The target is pyridoxal phosphate homeostasis protein from a Planctomycetota bacterium; the sequence may be one domain of it.

Target sequence: MEAAERVAANVAGVRERIATAAKRAGRDPREITLVAITKSQGRAIFPLLAAAGVQDVGENRALEAIEKSAGAPPGLRWHLAGHLQTNKVRKALGLFRIIHSVDSLRLARAINAEAPRGLPVGRPRDGMIDAFVEINSGEQQKSGLASIQLPAFLEEARTLACIRWIGLMTMAPYSDDPESARPHFRRLRELRDASVMRGFKTLKGLSMGMTGDFEVAVEEGATHVRIGRALFEGLR

Starting binder, a nanobody, numbered sequentially from its first residue: QVQLVESGGGLVQAGGSLRLSCAASGFSFRYYIMYWYRQAPGKEREWVAAIDTFDGGTEYADSVKGRFTISRDNAKNTVYLQMNSLKPEDTAVYYCYVEASGGYWGQGTQVTVSA

Modelled complex:
Amino acid sequence: MEAAERVAANVAGVRERIATAAKRAGRDPREITLVAITKSQGRAIFPLLAAAGVQDVGENRALEAIEKSAGAPPGLRWHLAGHLQTNKVRKALGLFRIIHSVDSLRLARAINAEAPRGLPVGRPRDGMIDAFVEINSGEQQKSGLASIQLPAFLEEARTLACIRWIGLMTMAPYSDDPESARPHFRRLRELRDASVMRGFKTLKGLSMGMTGDFEVAVEEGATHVRIGRALFEGLR
Amino acid sequence: QVQLVESGGGLVQAGGSLRLSCAASGFSFRYYIMYWYRQAPGKEREWVAAIDTFDGGTEYADSVKGRFTISRDNAKNTVYLQMNSLKPEDTAVYYCYVEASGGYWGQGTQVTVSA
Repeated sequence: MEAAERVAANVAGVRERIATAAKRAGRDPREITLVAITKSQGRAIFPLLAAAGVQDVGENRALEAIEKSAGAPPGLRWHLAGHLQTNKVRKALGLFRIIHSVDSLRLARAINAEAPRGLPVGRPRDGMIDAFVEINSGEQQKSGLASIQLPAFLEEARTLACIRWIGLMTMAPYSDDPESARPHFRRLRELRDASVMRGFKTLKGLSMGMTGDFEVAVEEGATHVRIGRALFEGLR
Repeated sequence: QVQLVESGGGLVQAGGSLRLSCAASGFSFRYYIMYWYRQAPGKEREWVAAIDTFDGGTEYADSVKGRFTISRDNAKNTVYLQMNSLKPEDTAVYYCYVEASGGYWGQGTQVTVSA
């Protein structure tokens, strides 16, 4: 099977699983964005994803992603899902306009300072960066904001004029049982709802769910699922 | 319907201790940040402590750090405030608060610390 046909079939399969999970929860599948995590793939994957109707791609390492993006189809939306060092923000914003991994005010301020500089071709609306706040799942993770700190974080972060805070992100602890992730996804939704009620009206997104647990995440309200392995099964 | 019921307030001499309870119902308790606030006569309501019922993380106002301890019992849907080394300036009505499907307050419990 050609790589293009394999990718198209894998994307269709994942979209069907998203739609089935959305239906179980009484949700419209169109409200869920599939973010294709391409960290395991070379630059040849981007035309194949575009041909399969995937416009949202995610990478974990900003500088590697910039090198890989050369020659990529126009119109892809680039998500940074991994750690971003403050000294790499300027370069990262040349490609990434959606960041899922903001977990400190120091990083948020660095992004805000650099956002006016990194305007992509095809006129960005206003130089805004869309950002999720990453919430620590409480496991042995080294990243993510402690949930108890979220209200204070948002009060300071709302003053950063070049960032639109579009939601919260988490990674559930690894488990062979996808249901073990459900409490963590529900927790993220409840933190989001409390923040919206407190006045952070743009904070509607939930970036949660990966290959092993995205159906559960969809049932619990995910707006963005980050899928890698399942999209590239059978390639090489 | 969300309901928060505080108890355990009373009169105590300076240096004494009290334990407040907040019994919660009408929402899935283990998924929220729960708060204690207090309001002294003639003053604005002020935050005292918070707990994330999911992972047990806590935060305290500077004025009570080291003297007050917030805790929860998820089996009983209850948040506690252990208040030690009480001072007259701790005299207030103490309120439990949660942001669930809306902002919900308990009716409050009076704490009075005599000199």

All the structures here are computed models, and whether each change helped or hurt binding is likewise a computational prediction that no experiment has checked.

The first variant carried three substitutions: Ser28 to Glu in CDR1, Gly57 to Leu in CDR2 and Glu99 to Tyr in CDR3. Together they are predicted to boost binding, so this variant became the new baseline. In the starting design, the binder's Glu99 packed against the target's Met197 and formed a salt bridge with its Arg198. Tyr99 gave up that salt bridge and lay instead across Asp193, Ala194 and Met197. Ser28 lost a hydrogen bond to Arg186, and Glu28 made only light contact with Pro183; Leu57 added a slight touch on Ala146. A plausible reason for the gain is that a broad aromatic ring covers this helix surface better than a short acid does, but the three changes were never separated.

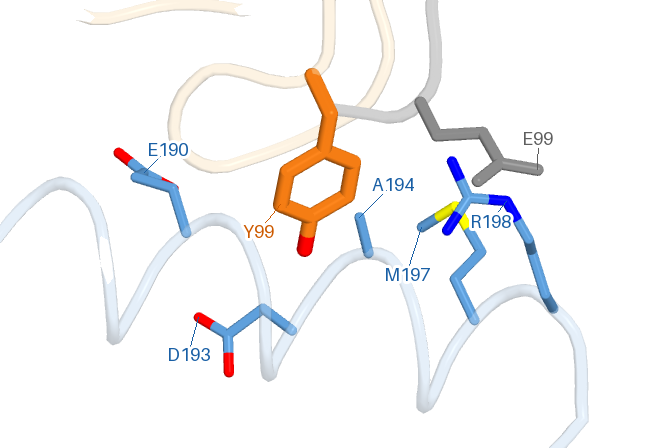
Close-up of Glu99 to Tyr, with the old side chain in gray, the new one in orange and the target's Glu190, Asp193, Ala194, Met197 and Arg198 in blue. These views use one predicted model apiece and draw its polar contacts as dashes; a bond that most other predictions lack is treated as absent in the text.

The next variant combined Tyr31 to Phe in CDR1, Leu57 to Ser in CDR2 and Tyr99 to Met in CDR3. It is predicted to be strongly damaging, and the baseline stayed as it was. Before the change, Tyr31 packed on the target's Pro183, Leu57 grazed Ala146 and Ile148, and Tyr99 covered Asp193, Ala194 and Met197. The model could not place the altered binder reliably, so there are no new contacts to compare. Losing the aromatic ring at 99 may have contributed, though any of the three could be responsible.

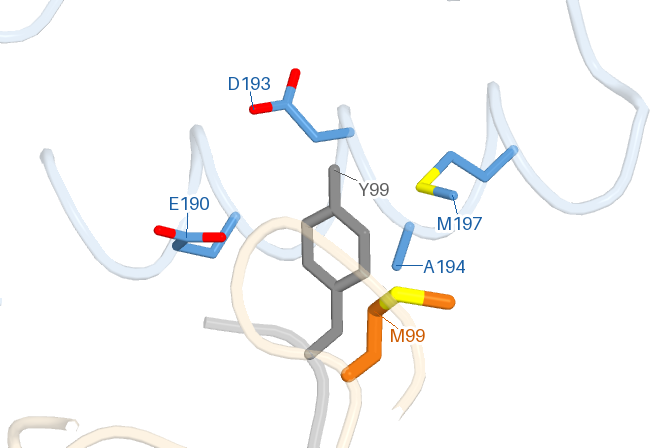
Close-up of Tyr99 to Met, with the target's Glu190, Asp193, Ala194 and Met197.

Then came Ile51 to Met in CDR2 with Ser101 to Met in CDR3. This pair is predicted to diminish binding by a wide margin, so it was not carried forward. Ile51 had made only slight contact with the target's Ile148. Ser101 had done more, hydrogen-bonding to Glu190 through both its backbone and its side chain. No trustworthy placement came out for the variant. Methionine has no hydroxyl with which to replace the serine's side-chain hydrogen bond, which may be part of the problem, but the change at 51 was made at the same time.

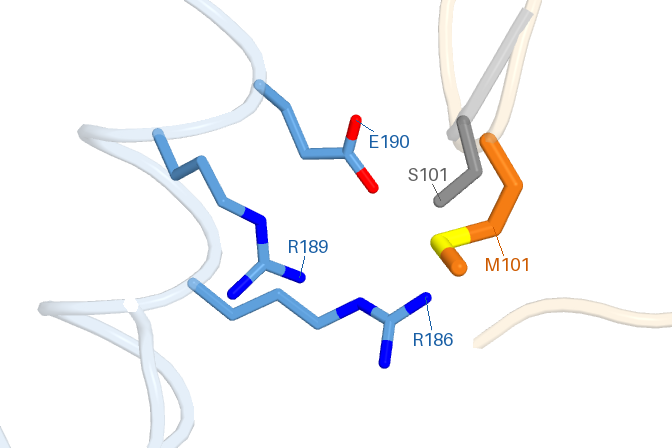
Close-up of Ser101 to Met, laid onto the earlier design's pose, with the target's Arg186, Arg189 and Glu190.

A single substitution followed, Ile33 to Phe in CDR1. On its own it is predicted to be very harmful, and the baseline was kept. Ile33 sat against the target's Ser147 and Ile148, a small contact patch next to the helix that CDR3 covers. With Phe33 the model gave no dependable position for the binder. The likeliest explanation is size: the phenyl ring is bulkier than isoleucine's side chain and may not fit in the same space.

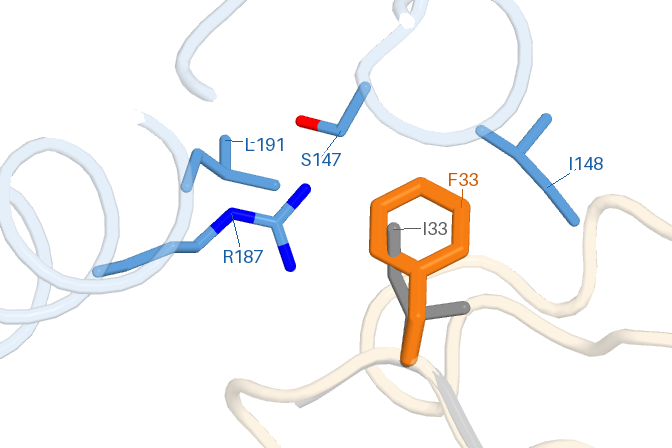
Close-up of Ile33 to Phe, laid onto the earlier design's pose, with the target's Ser147, Ile148, Arg187 and Leu191.

The same position was tested again with Ile33 to His, also alone. Binding is predicted to suffer badly here too, and the baseline did not change. The contacts at stake were the same ones, Ser147 and Ile148 on the target, and again the binder could not be placed with confidence. Histidine is a polar ring, so it probably makes a poorer partner for Ile148 than a greasy, branched isoleucine.

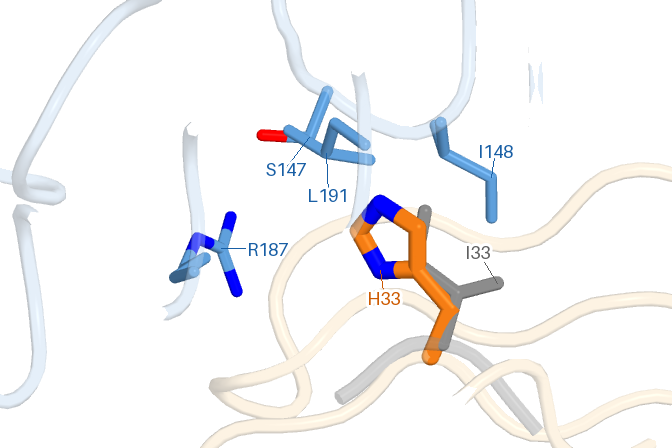
Close-up of Ile33 to His, laid onto the earlier design's pose, with the target's Ser147, Ile148, Arg187 and Leu191.

The next variant returned to CDR3 with one substitution, Ser101 to Tyr. It is predicted to be severely damaging, so serine stayed. This time the model did show contacts. Tyr101 kept the backbone hydrogen bond to the target's Glu190 and packed on Arg186, but the side-chain hydrogen bond to Glu190 was gone. The binder's Tyr32 lost its own hydrogen bond to Glu190 as well. The much larger side chain may have disturbed this small polar cluster, and the new packing on Arg186 evidently did not make up for it in the prediction.

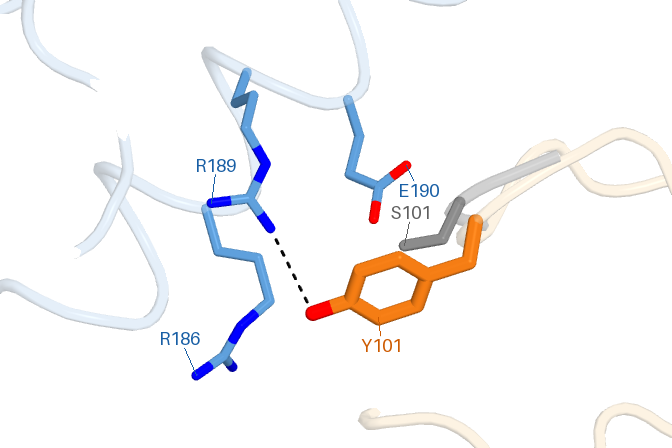
Close-up of Ser101 to Tyr, with the target's Arg186, Arg189 and Glu190.

Another triple came next: Tyr31 to His and Tyr35 to Phe in CDR1, with Tyr97 to Ser in CDR3. The set is predicted to be highly unfavorable for binding, and the baseline held. Tyr31 had packed on the target's Pro183, Tyr97 had lightly touched Met197, and Tyr35 had no steady contact with the target. The variant had no reliable modelled pose. Two of the three changes removed tyrosines that met the target, which may have cost packing surface, but the contacts cannot say which change mattered most.

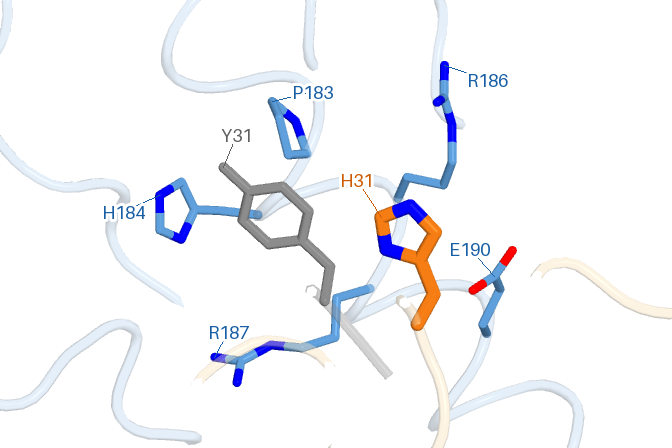
Close-up of Tyr31 to His, with the target's Pro183, His184, Arg186, Arg187 and Glu190.

One substitution made up the following variant: Gly103 to Glu, late in CDR3. It is predicted to be helpful, and it became the new baseline. Gly103 had no steady contact with the target, whereas Glu103 packed on Met197, the same methionine that Tyr99 covers. Glycine has no side chain to offer, so the gain probably comes from the added contact. No salt bridge appeared, so the acid's charge is not an obvious explanation.

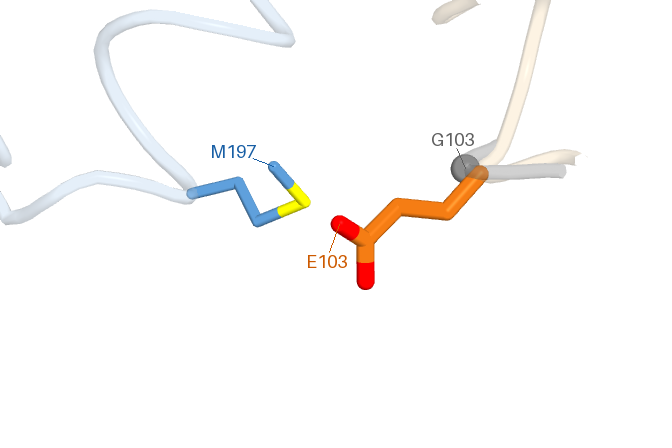
Close-up of Gly103 to Glu, with the target's Met197.

Tyr31 to Trp in CDR1 and Asp55 to Asn in CDR2 were then tried together. The pair is predicted to be advantageous, and this variant took over as the baseline. Tyr31 had packed on the target's Pro183 alone. Trp31 packed on both Pro183 and His184, and its backbone formed a hydrogen bond to Arg187. Residue 55 had no steady target contact either as Asp or as Asn. The larger aromatic surface of tryptophan is the likelier source of the improvement, although the two changes were not tested apart.

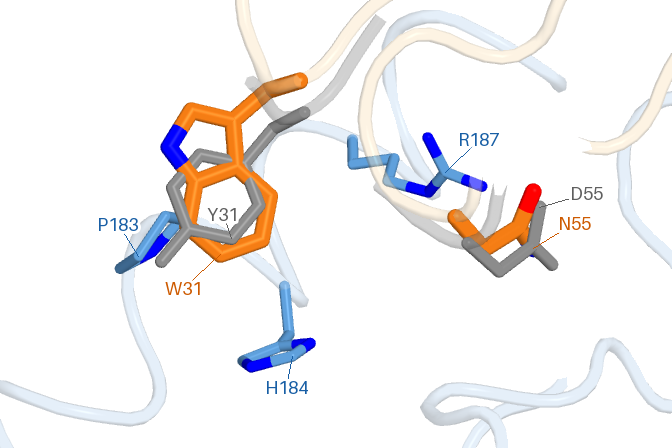
Close-up of Tyr31 to Trp and Asp55 to Asn, with the target's Pro183, His184 and Arg187.

The next variant joined Asp52 to Gly in CDR2 with Ser101 to Arg in CDR3. It is predicted to weaken binding greatly, and was dropped. In the baseline, Asp52 held a salt bridge with the target's Arg187, and Ser101 made its two hydrogen bonds to Glu190. In the variant the binder settled into a different pose: Gly52 lay lightly against Asp193 and Met197, and Arg101 merely brushed the target's Asp28. Glycine cannot form a salt bridge, which may have helped to release the original pose, but Arg101 could equally have done so.

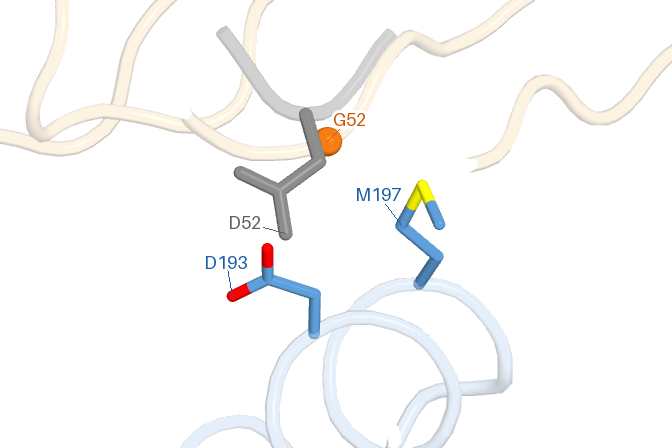
Close-up of Asp52 to Gly, with the old binder laid onto the new pose and the target's Asp193 and Met197.

Three substitutions came together after that: Trp31 to Phe in CDR1, with Tyr99 to Phe and Glu103 to Gln in CDR3. The combination is predicted to be harmful to a large degree, leaving the baseline in place. Each position had a real role: Trp31 on Pro183 and His184, Tyr99 on Asp193, Ala194 and Met197, and Glu103 on Met197. The new binder had no settled position in the model. All three replacements are fairly conservative, and the contacts do not explain why the loss was so large.

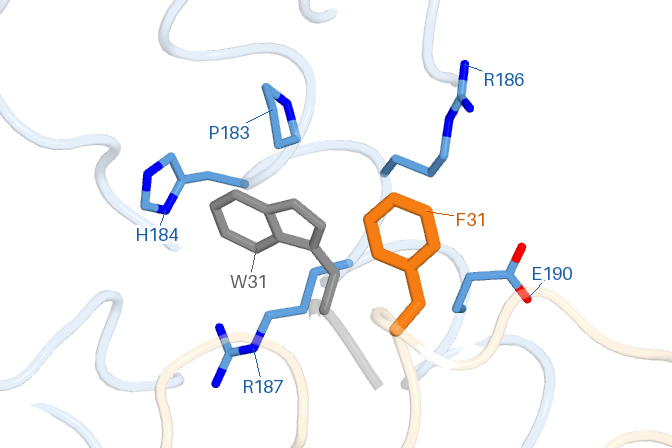
Close-up of Trp31 to Phe, with the target's Pro183, His184, Arg186, Arg187 and Glu190.

A pair of smaller replacements followed, Ile33 to Val in CDR1 and Ile51 to Ser in CDR2. Even so, the variant is predicted to bind far less well, and it was set aside. Ile33 had packed firmly on Ser147 and Ile148; Val33 only grazed them. Ser51 kept the slight contact with Ile148 that Ile51 had made, and Asp52 picked up a hydrogen bond to Ser147. Valine is one carbon shorter than isoleucine, which could account for the looser contact, though the change at 51 may have added to the loss.

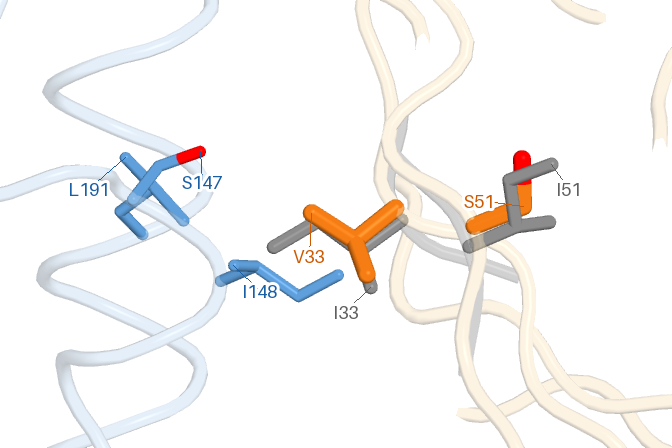
Close-up of Ile33 to Val and Ile51 to Ser, with the target's Ser147, Ile148 and Leu191.

Next, Phe54 to His and Glu59 to Met in CDR2 were combined with Tyr99 to Leu in CDR3. Together they are predicted to be deeply damaging, so none was kept. Phe54 had packed on the target's His184 and Arg187, while His54 touched these two and Ser137 and Gly138 only weakly. Met59 still packed on Ile148, as Glu59 had. Leu99 kept Ala194 but lost Asp193 and Met197. The hydrogen bonds from Trp31 to Arg187 and from Ser101 to Glu190 also vanished, while Asp52 gained one to Ser147. Loss of aromatic surface at 54 and 99 is a reasonable suspect.

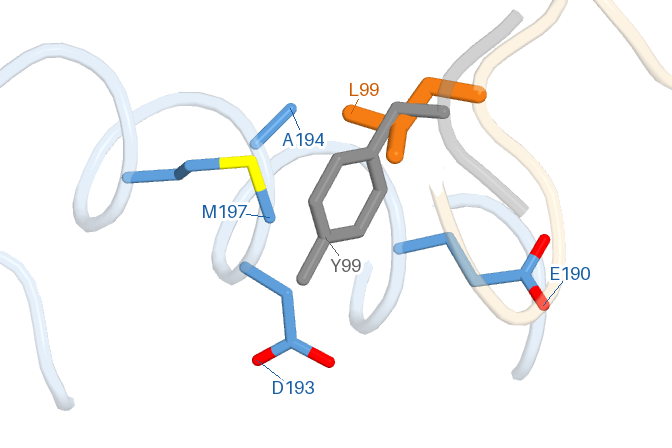
Close-up of Tyr99 to Leu, with the target's Glu190, Asp193, Ala194 and Met197.

Asp52 to Ala in CDR2 was then tested by itself. It is predicted to diminish binding severely, and aspartate was retained. Ala52 made no steady contact with the target, so the salt bridge to Arg187 was gone. The pose shifted as well: Glu28 lost its salt bridge with Arg186, and Trp31 lost both its packing on His184 and its backbone hydrogen bond to Arg187. Alanine carries no charge to pair with the arginine, and that missing attraction probably lies behind the loss.

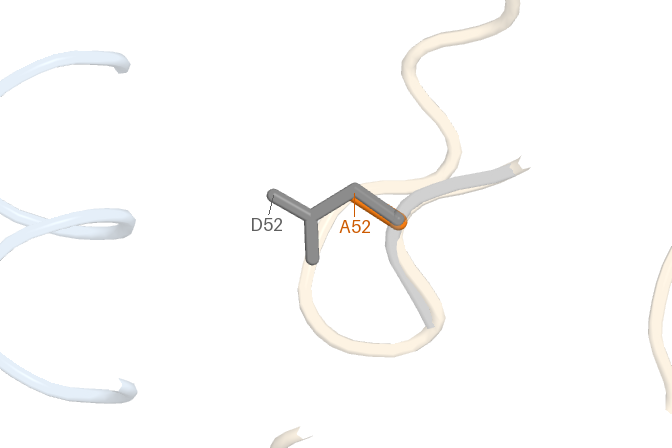
Close-up of Asp52 to Ala, with the old binder laid onto the new pose and no target residue close enough to be drawn.

The next variant combined Trp31 to Phe in CDR1 with Tyr99 to Asp and Glu103 to Ala in CDR3. Its effect is predicted to be strongly unfavorable, and the baseline stood. The contacts put at risk were those on Pro183 and His184 from residue 31, on Asp193, Ala194 and Met197 from residue 99, and on Met197 from residue 103. No credible placement emerged. An aspartate at 99 would bring a negative charge near the target's Asp193, a possible source of repulsion, but the other two changes may also have contributed.

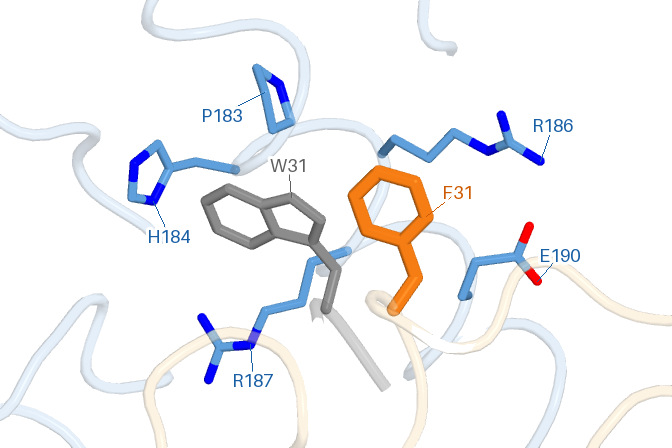
Close-up of Trp31 to Phe, with the target's Pro183, His184, Arg186, Arg187 and Glu190.

Another variant brought together Tyr35 to Ser in CDR1, Glu59 to Gln in CDR2 and Tyr99 to Gly in CDR3. It is predicted to be very damaging, and the baseline was unchanged. Tyr35 had lightly touched the target's Pro151 and Arg198, Glu59 had packed on Ile148, and Tyr99 had covered Asp193, Ala194 and Met197. The model again found no firm pose. Glycine at 99 removes the whole side chain, so lost packing there is a likely factor, though not an isolated one.

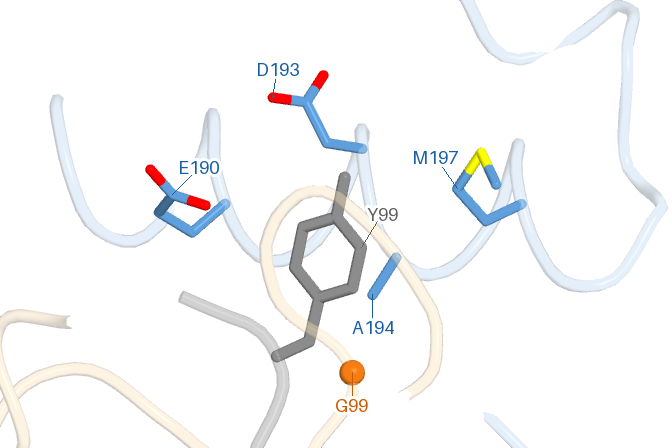
Close-up of Tyr99 to Gly, with the target's Glu190, Asp193, Ala194 and Met197.

The best design overall is therefore the variant that introduced Trp31 and Asn55 on top of Glu28, Leu57, Tyr99 and Glu103. It is predicted to bind far better than the starting nanobody.

Best design: QVQLVESGGGLVQAGGSLRLSCAASGFEFRWYIMYWYRQAPGKEREWVAAIDTFNGLTEYADSVKGRFTISRDNAKNTVYLQMNSLKPEDTAVYYCYVYASGEYWGQGTQVTVSA

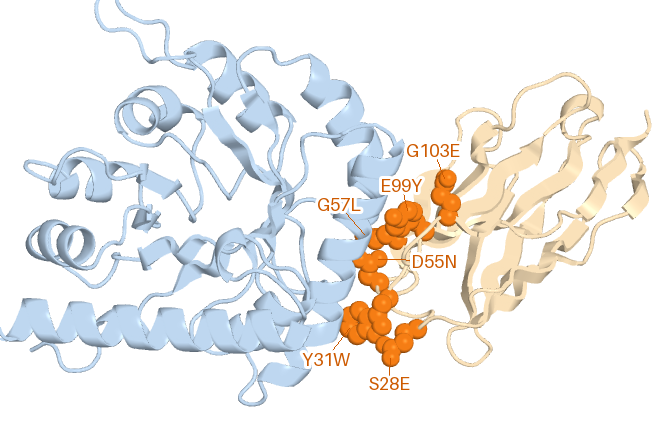
The whole final complex, with the target in pale blue, the binder in pale orange and the side chains that differ from the start shown as orange spheres.

What this target seems to want is a binder that covers the helix from Pro183 to Arg198 and also reaches Ser147 and Ile148. The clearest lessons come from substitutions made alone. The predictions favor isoleucine at 33, against Ser147 and Ile148: Phe and His each failed there, and Val did no better alongside a second change. They favor aspartate at 52, facing Arg187, since Ala alone was costly. At 101 they favor a small serine that hydrogen-bonds to Glu190; Tyr alone was harmful, and Met and Arg fared badly in combinations. Glutamate at 103, on Met197, improved on glycine by itself, while Gln and Ala there were tried only among other changes.

Other lessons are less certain. A large aromatic residue seems to suit position 31, beside Pro183 and His184, with Trp the best seen; variants with Phe or His there did poorly, always with other changes present. Tyrosine at 99 looks well matched to Asp193, Ala194 and Met197, and every variant that replaced it with Met, Phe, Leu, Asp or Gly lost out, again never in isolation. Phe54 on His184 and Arg187, and Glu59 on Ile148, also look worth keeping, as does Glu28, which pairs with Arg186 in the best design. The predictions advise against removing the acid at 52, placing bulk at 101, or changing several of these contact residues at once.